# Side-chain replacements in a nanobody against a thioesterase domain-containing protein

The target was a thioesterase domain-containing protein from Bacteria candidate phyla.

Target sequence: MGEPALLHLKVRHYEVDSYGHVNHANYAHYFETARIEALEAVGLSLAEMQRQGYLIFAADLSIKYRSPAGVGETLEIITYIRDIRGARSLWVQEIREAGSRRVVATAEVTGAFMTETGRPVRAPQTFIEKLSALCVADAAAPGASHEPEIGGWRRWCLCRGRGLSGALRRMVA

Starting nanobody, numbered sequentially along the chain: QVQLQESGGGLVQAGGSLRLSCAASGSITSNNSMGWYRQAPGKQREFVAISHRGLITYAGSVKGRFTISRDNAKNTVYLQMNSLEPEDTAVYYCNVLKRPRDYWGQGTQVTVSA

In silico complex, binder last:
């Protein structure tokens, strides 16, 4: 059972637009940096994965902007994995102001493992084991399906060993 | 469920030191963050320091003066505050993130007199 990774950063002057708000494109940079830091925290730095013949990249990125952030604010970026299936991993991220907890932006990101030749490839079992430290178990509501609420998200997570490993094996072509 | 109990606050003269403690009860591991935040009168609560997966981050205003440390066997985080200044006067809060919830202590008052 895993826990989220956290990254703190302070908004800098060059990151804001003419309205005094963080430029929308820089949120993608913040989310990416947080994912890279999360991977390093579990022993799967980009360099380490590449040494083993694997690349990971973002295949899809969905960002929702909730409230603007300005210069000098300290942001807290929360990162965890909701699901790992085959070559793909679903990352869930939230940026909030660190003191007030005001939600600034959220993201869902699909990561994809590839060989160095550019072919999609299943994550090795050793990678899955390390990534499990970032898998956040849902607060279980058996049989329930629920739309997420800010701060009250009920998650459906298959990263617990029983469901995810079995599902991945059954996806053989 | 996590419960947090801060201690160690008090009154100190500028240049002095205090050590805060926060004991956590409940289901937490070394993978959970434990951090310190503070709120001065009339201001928003602000980040001070955090220990997360063996990594430590400080707010710029306290770096070099404050030291966070953690005893995982006791589920306790400490904040050693040296070279205290009147601007450090605040209620200091302990926080643990265990998704989906933040857990907060009741706070401990630190007052630094000139």
């Amino acid at each position: 059972m895993g826990e989220p990774a956290l990254l703190h950063l302070k908004v800098r002057h060059y990151e804001v637009d003419s309205y005094g708000h963080v430029n929308h494109a820089n949120y993608a940079h913040y989310f990416e940096t947080a994912r890279i830091e999360a991977l390093e925290a579990v022993g799967l730095s980009l360099a380490e994965m590449q040494r083993q013949g694997y690349l990971i990249f973002a295949a899809d990125l969905s960002i929702k902007y909730r409230s603007p952030a300005g210069v000098g604010e300290t942001l807290e970026i929360i990162t965890y994995i909701r699901d790992i299936r085959g070559a793909r991993s679903l990352w869930v991220q939230e940026i909030r102001e660190a003191g007030s907890r005001r939600v600034v932006a959220t993201a869902e990101v699909t990561g994809a493992f590839m060989t160095e030749t550019g072919r999609p490839v299943r994550a090795p079992q050793t990678f899955i084991e390390k990534l499990s430290a970032l898998c956040v178990a849902d607060a279980a509501a058996p049989g329930a399906s629920h739309e997420p609420e800010i701060g009250g998200w009920r998650r459906w997570c298959l990263c617990r060993g029983r469901g995810l490993s079995g599902a991945l094996r059954r996806m053989v072509a | 469920q996590v419960q947090l109990q801060e201690s160690g606050g008090g009154l100190v003269q500028a240049g002095g030191s205090l050590r805060l403690s926060c004991a956590a009860s409940g289901s937490i591991t070394s993978n959970n963050s434990m951090g310190w935040y503070r709120q001065a009168p009339g201001k928003q609560r602000e980040f001070v320091a955090i220990s997360h997966r063996g990594l430590i981050t400080y707010a710029g205003s306290v770096k070099g003066r404050f030291t966070i440390s953690r005893d995982n066997a006791k589920n306790t985080v400490y904040l050693q505050m040296n070279s205290l200044e009147p601007e450090d006067t605040a209620v200091y809060y302990c926080n643990v993130l265990k998704r989906p919830r933040d857990y907060w202590g009741q706070g401990t008052q630190v007052t630094v007199s000139a």

Structures and binding effects alike were computed, using a model that scored the interface, and were not measured.

## N32T and L97F

In the starting nanobody, N32 of CDR1 hydrogen-bonded to target E3, and L97 of CDR3 rested on target L6 and I78. With N32T and L97F, predicted binding was stronger, and this variant became the current lead. T32 kept the hydrogen bond, while F97 held the leucine's contacts and also reached target R96. The ring may have covered this hydrophobic patch more fully, although neither replacement was tested alone.

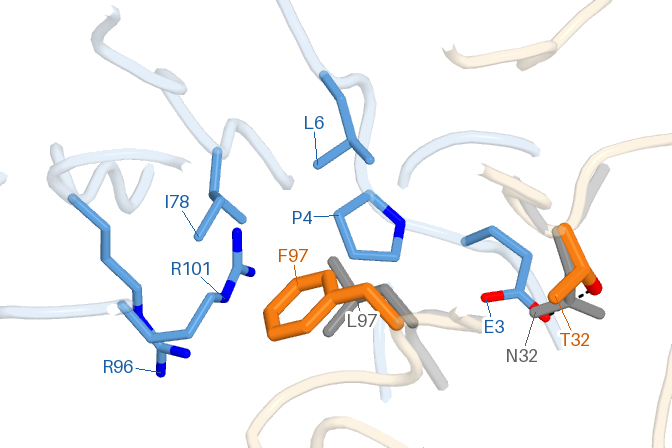
L97F and N32T near target E3, L6, I78 and R96, with old side chains gray, new ones orange and target residues blue. The close-ups each come from a single predicted structure, whose polar contacts are dashed; the text goes by what most predictions agree on, which may be fewer bonds.

## H52F and R53V

H52F and R53V altered CDR2, where H52 hydrogen-bonded to the target backbone at P4 and L6, and R53 at E3 and A133. The variant was predicted to bind more weakly and was set aside. F52 lay against target E3, P4, A5 and L134, but V53 only grazed A41. The new packing apparently did not repay the lost hydrogen bonds.

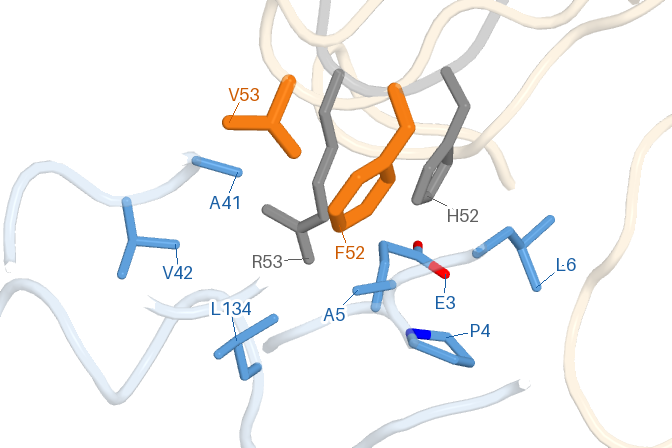
H52F and R53V beside target E3, P4, A5, A41 and L134.

## T32S and L55A

T32S trimmed a hydrogen-bonding partner of target E3, and L55A shortened a CDR2 residue with no persistent target contact. Predicted binding improved, making this the current lead. S32 only brushed E3, A55 made no lasting contact, and binder T57 now met target H8. These contacts did not readily explain the gain.

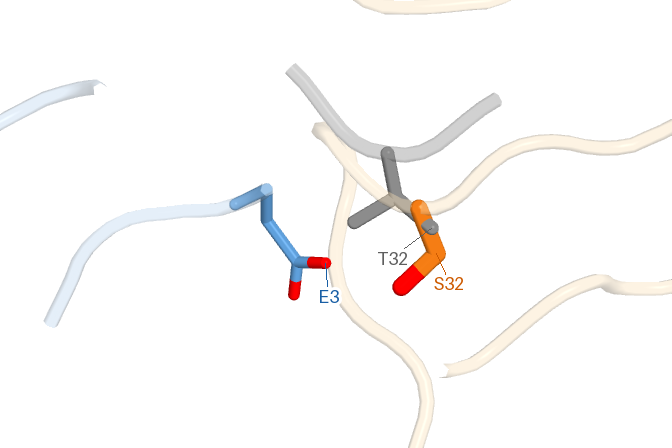
T32S beside target E3.

## H52R and D102E

Binder H52 touched target P4 and L6, while D102 of CDR3 formed salt bridges with target R96 and R101. The variant carrying H52R and D102E was far inferior by the score. It could not be placed reliably on the target, so its contacts were unknown. Glutamate preserved the charge, leaving its extra length or the arginine's bulk and charge as possible causes.

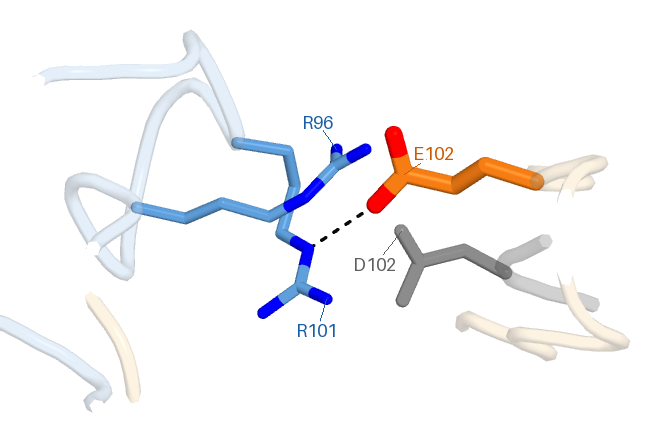
D102E with target R96 and R101.

## R99F and D102N

R99F replaced a CDR3 arginine lying against target Y80, and D102N neutralized the partner of target R96 and R101. Predicted binding was greatly reduced, and no dependable binding geometry emerged. An amide cannot form salt bridges, which offered a plausible reason, though R99F may have contributed.

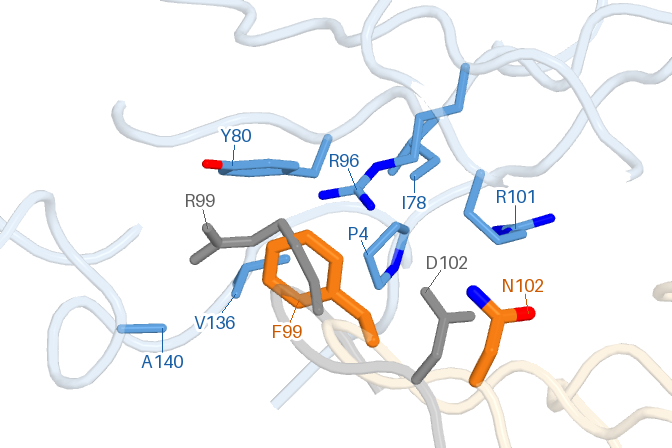
R99F and D102N with target Y80, R96 and R101.

## P100L and D102S

The backbone of binder P100 hydrogen-bonded to target R96, which, like R101, also paired with binder D102. After P100L and D102S, predicted binding was weaker than for the current lead. L100 found target P4, Y80 and V136, whereas S102 scarcely reached R101. The added nonpolar contact may have partly offset the missing salt bridges.

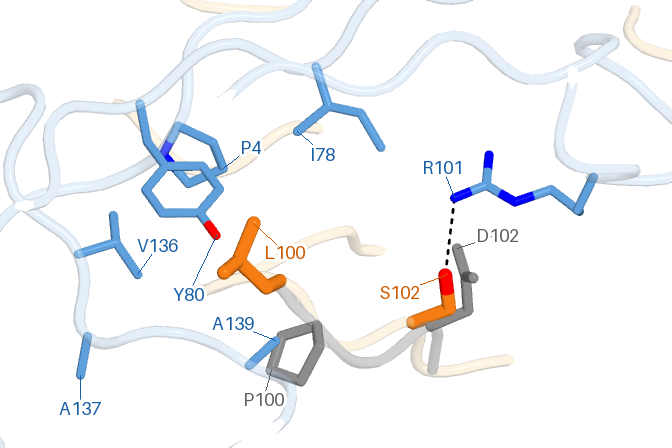
P100L and D102S near target P4, Y80, R101 and V136, with the old binder laid onto the new pose.

## F97G and R99Y

F97G removed the ring covering target L6, I78 and R96, while R99Y changed the neighbor of target Y80. This variant was predicted to bind much more weakly. Y99 spread across target P4, I78, Y80 and P142, but G97 held no stable contact. An aromatic group further along the loop evidently could not stand in for the one removed.

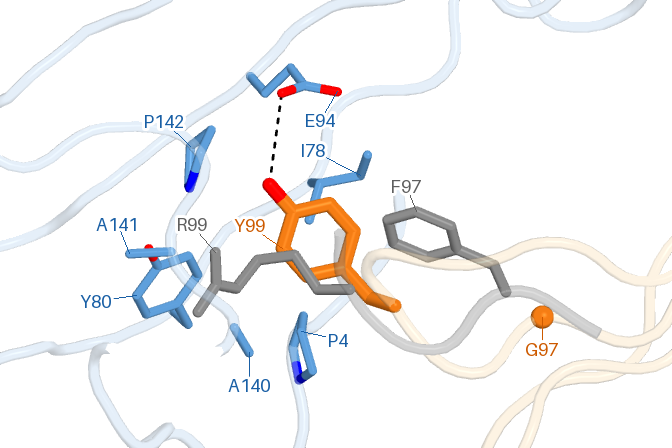
R99Y and F97G near target P4, I78, Y80 and P142.

## I50V and P100N

I50V shortened a CDR2 side chain resting on target H8, and P100N replaced the proline whose backbone bonded to target R96. Predicted binding was essentially unchanged, and the current lead was retained. V50 still met H8, and N100 lay against target Y80. Both replacements seemed tolerated, although opposing effects could have canceled.

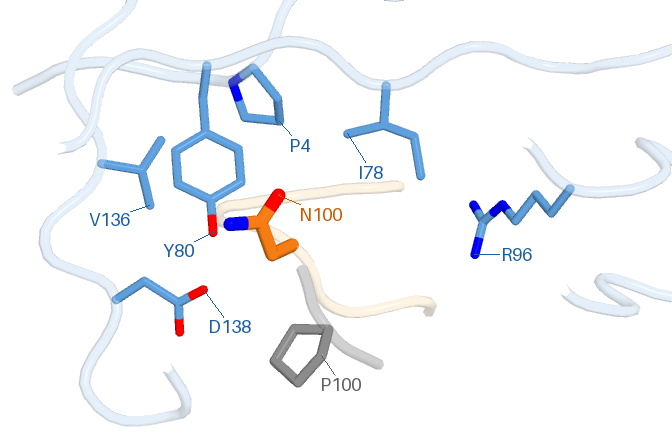
P100N near target Y80, R96 and V136.

## T29S and R53F

Binder T29 in CDR1 only skimmed target E3, while R53 hydrogen-bonded to the target backbone at E3 and A133. With T29S and R53F, the variant was predicted to bind more tightly and became the current lead. S29 remained peripheral, but F53 settled among target E3, A5, A41, V42, A133 and L134. This largely nonpolar surface probably suited a phenyl ring better than a charged group, though the two replacements were not separated.

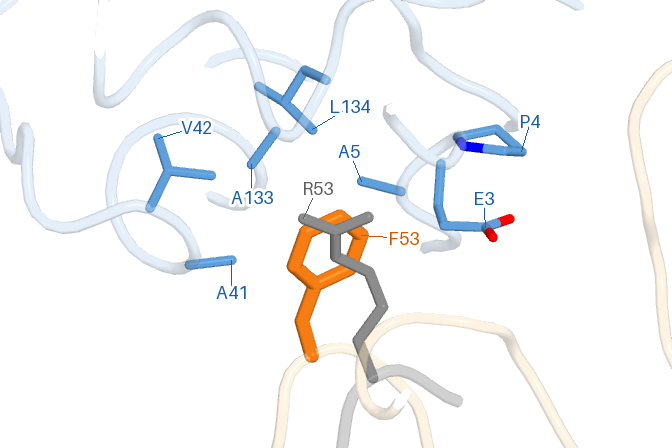
R53F among target E3, A5, A41, V42, A133 and L134.

## S29Y and D102N

S29Y enlarged a residue in slight contact with target E3, and D102N removed the charge facing target R96 and R101. Predicted binding was far weaker, and the model found no convincing arrangement of the complex. The shared outcome of the D102N variants pointed toward the lost salt bridges, without excluding a cost from the tyrosine.

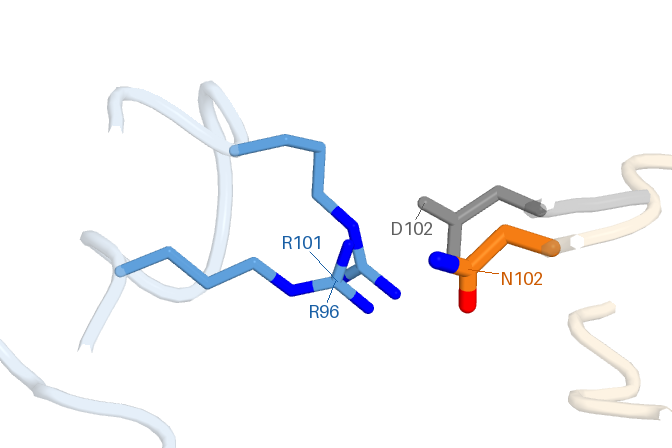
D102N with target R96 and R101, the variant laid onto the earlier design's pose.

## N31G and F97L

Binder N31 leaned on target E3, and F97 now covered target P4, L6, I78 and R96. Combining N31G with the reversion F97L gave a variant inferior by the score. G31 hardly met E3, and L97 retained only P4 and I78. This again suggested a preference for phenylalanine, although glycine might also have loosened CDR1.

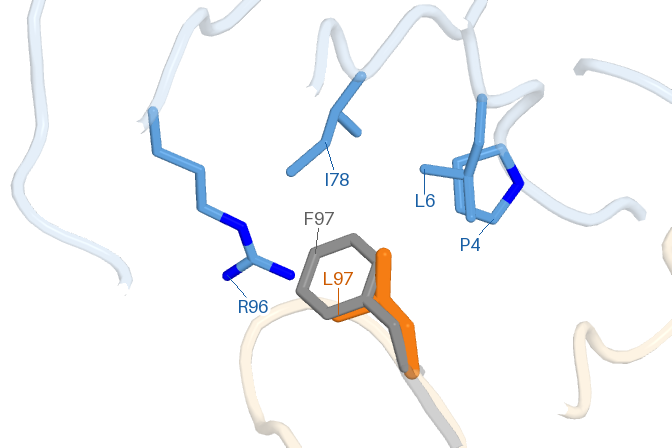
F97L against target P4, L6, I78 and R96.

## S29L and F53Y

S29L changed a marginal neighbor of target E3, and F53Y added a hydroxyl to the ring seated by target A41, V42 and L134. Predicted binding was sharply reduced. L29 had no consistent partner, and Y53 touched only target E3 and P4. Burying a hydroxyl among nonpolar groups is costly, which may explain why the ring left that patch.

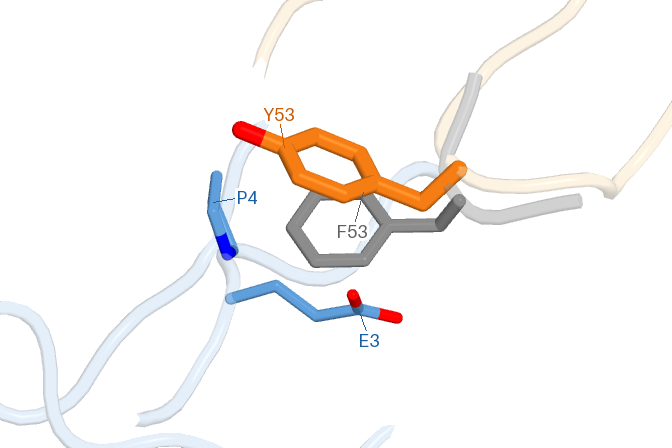
F53Y beside target E3 and P4, with the old binder laid onto the new pose.

## I50F and N95R

Binder I50 contacted target H8, and N95 of CDR3 lightly touched target R101. I50F and N95R together made predicted binding much weaker. F50 reached target L6 and H8, while R95 formed a salt bridge with target E76 but sat close to the positive R101. Binder Y37 also lost its hydrogen bond to R101. Repulsion or crowding may have outweighed the new ion pair.

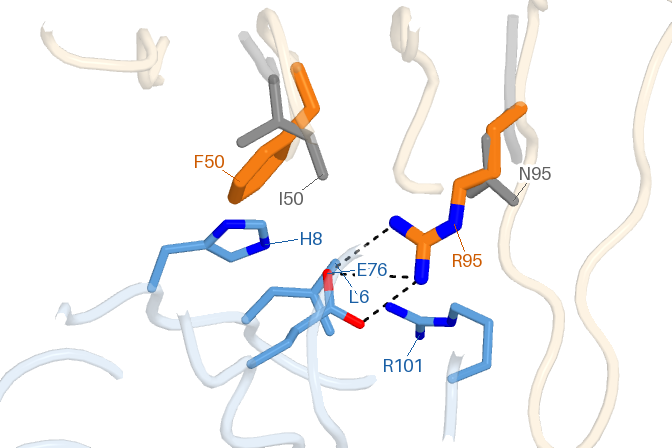
I50F and N95R near target L6, H8, E76 and R101.

## S32M and F53H

In the current lead, S32 hydrogen-bonded to target E3, and F53 occupied the patch around target V42 and L134. The variant with S32M and F53H was predicted to bind far more weakly. M32 merely grazed E3, and H53 touched E3 alone. Histidine was presumably too polar for the patch, and methionine could not supply the serine's hydrogen bond.

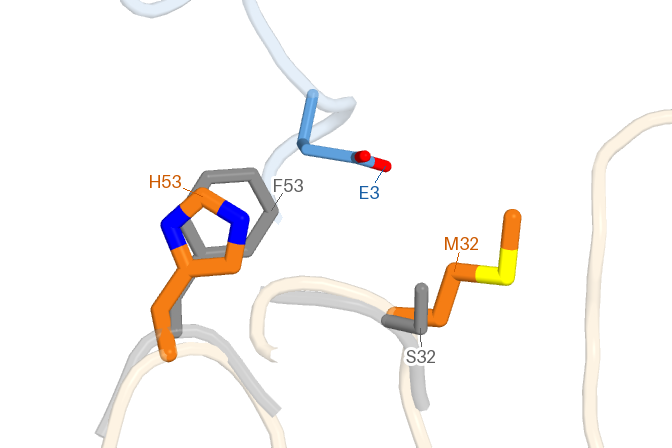
F53H and S32M beside target E3, with the old binder laid onto the new pose.

## S29A and N31T

S29A and N31T altered neighbors of target E3, which binder S29 touched faintly and N31 more substantially. Predicted binding was reduced. Both new residues only skimmed E3, binder K98 lost its salt bridge to it, and binder F53 lost contact with target V42. Small changes in CDR1 may thus have disturbed the adjacent loops.

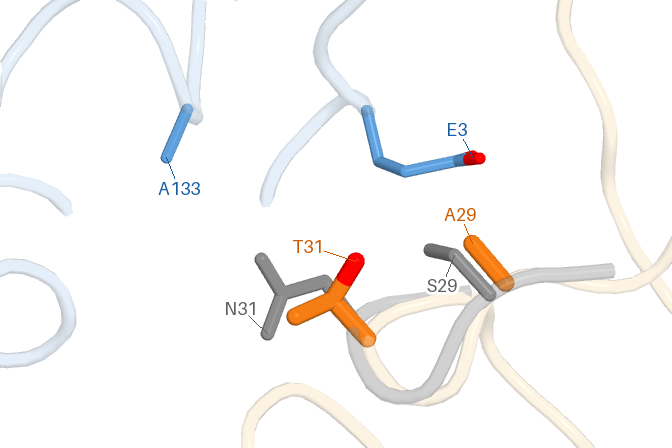
N31T and S29A near target E3 and A133.

## S32R and F97D

S32R and F97D introduced charges in place of the serine bonded to target E3 and the ring on target P4, L6, I78 and R96. By the score, the result was greatly inferior. R32 formed a salt bridge with E3 and D97 with R96, but D97 also lay near the acidic target E76, and binder K98 lost its pairing with E3. The new ion pairs probably could not compensate for repulsion and lost hydrophobic packing.

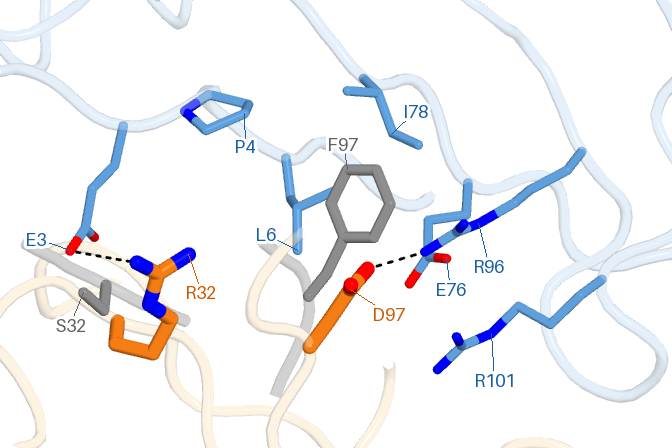
F97D and S32R with target E3, L6, E76, I78 and R96.

## N31W and I50D

N31W enlarged the residue against target E3, and I50D placed a charge where isoleucine met target H8. Predicted binding was much weaker, leaving the current lead in place. No trustworthy model of the complex resulted, so crowding by tryptophan and burial of aspartate remained conjectures.

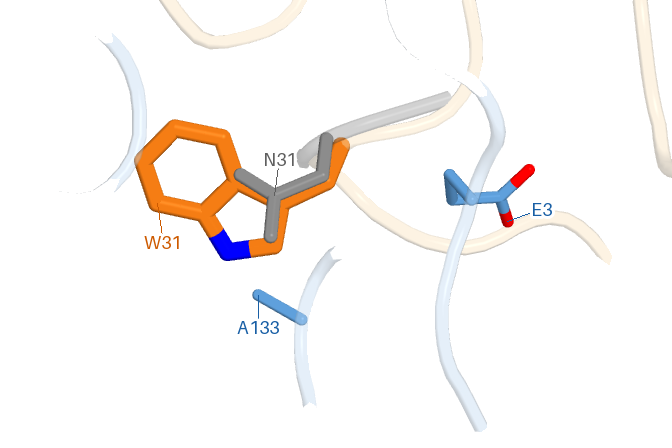
N31W near target E3 and A133, the variant laid onto the earlier design's pose.

## The final design and the target's preferences

The best design overall carried T29S, N32S, R53F, L55A and L97F. Its interface was modelled with confidence, and its predicted binding was far stronger than that of the starting nanobody.

Final sequence: QVQLQESGGGLVQAGGSLRLSCAASGSISSNSSMGWYRQAPGKQREFVAISHFGAITYAGSVKGRFTISRDNAKNTVYLQMNSLEPEDTAVYYCNVFKRPRDYWGQGTQVTVSA

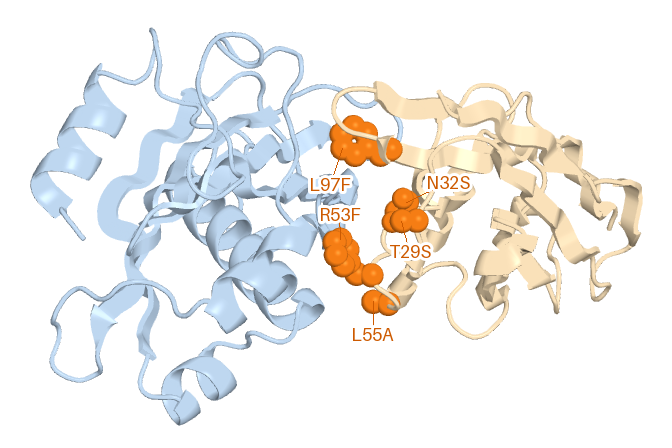
The final complex, with the target pale blue, the binder pale orange and side chains that differ from the start as orange spheres.

The predictions favored phenylalanine at binder position 53, against target A5, A41, V42, A133 and L134, and at 97, over target P4, L6, I78 and R96. They also favored aspartate at 102, paired with target R96 and R101. Around target E3, the preferred binder residues were asparagine at 31 and a small hydroxyl side chain at 32, alongside the unchanged K98. An aliphatic residue at 50 suited target H8.

Disfavored variants had polar rings at 53, smaller or charged residues at 97, neutral residues at 102, arginine at 95, replacements of H52, or bulky side chains in CDR1. Because replacements came in pairs, these preferences remained inferences. Together they favored covering the nonpolar patches with nonpolar rings and preserving existing salt bridges, while avoiding new charges beside target residues of the same sign.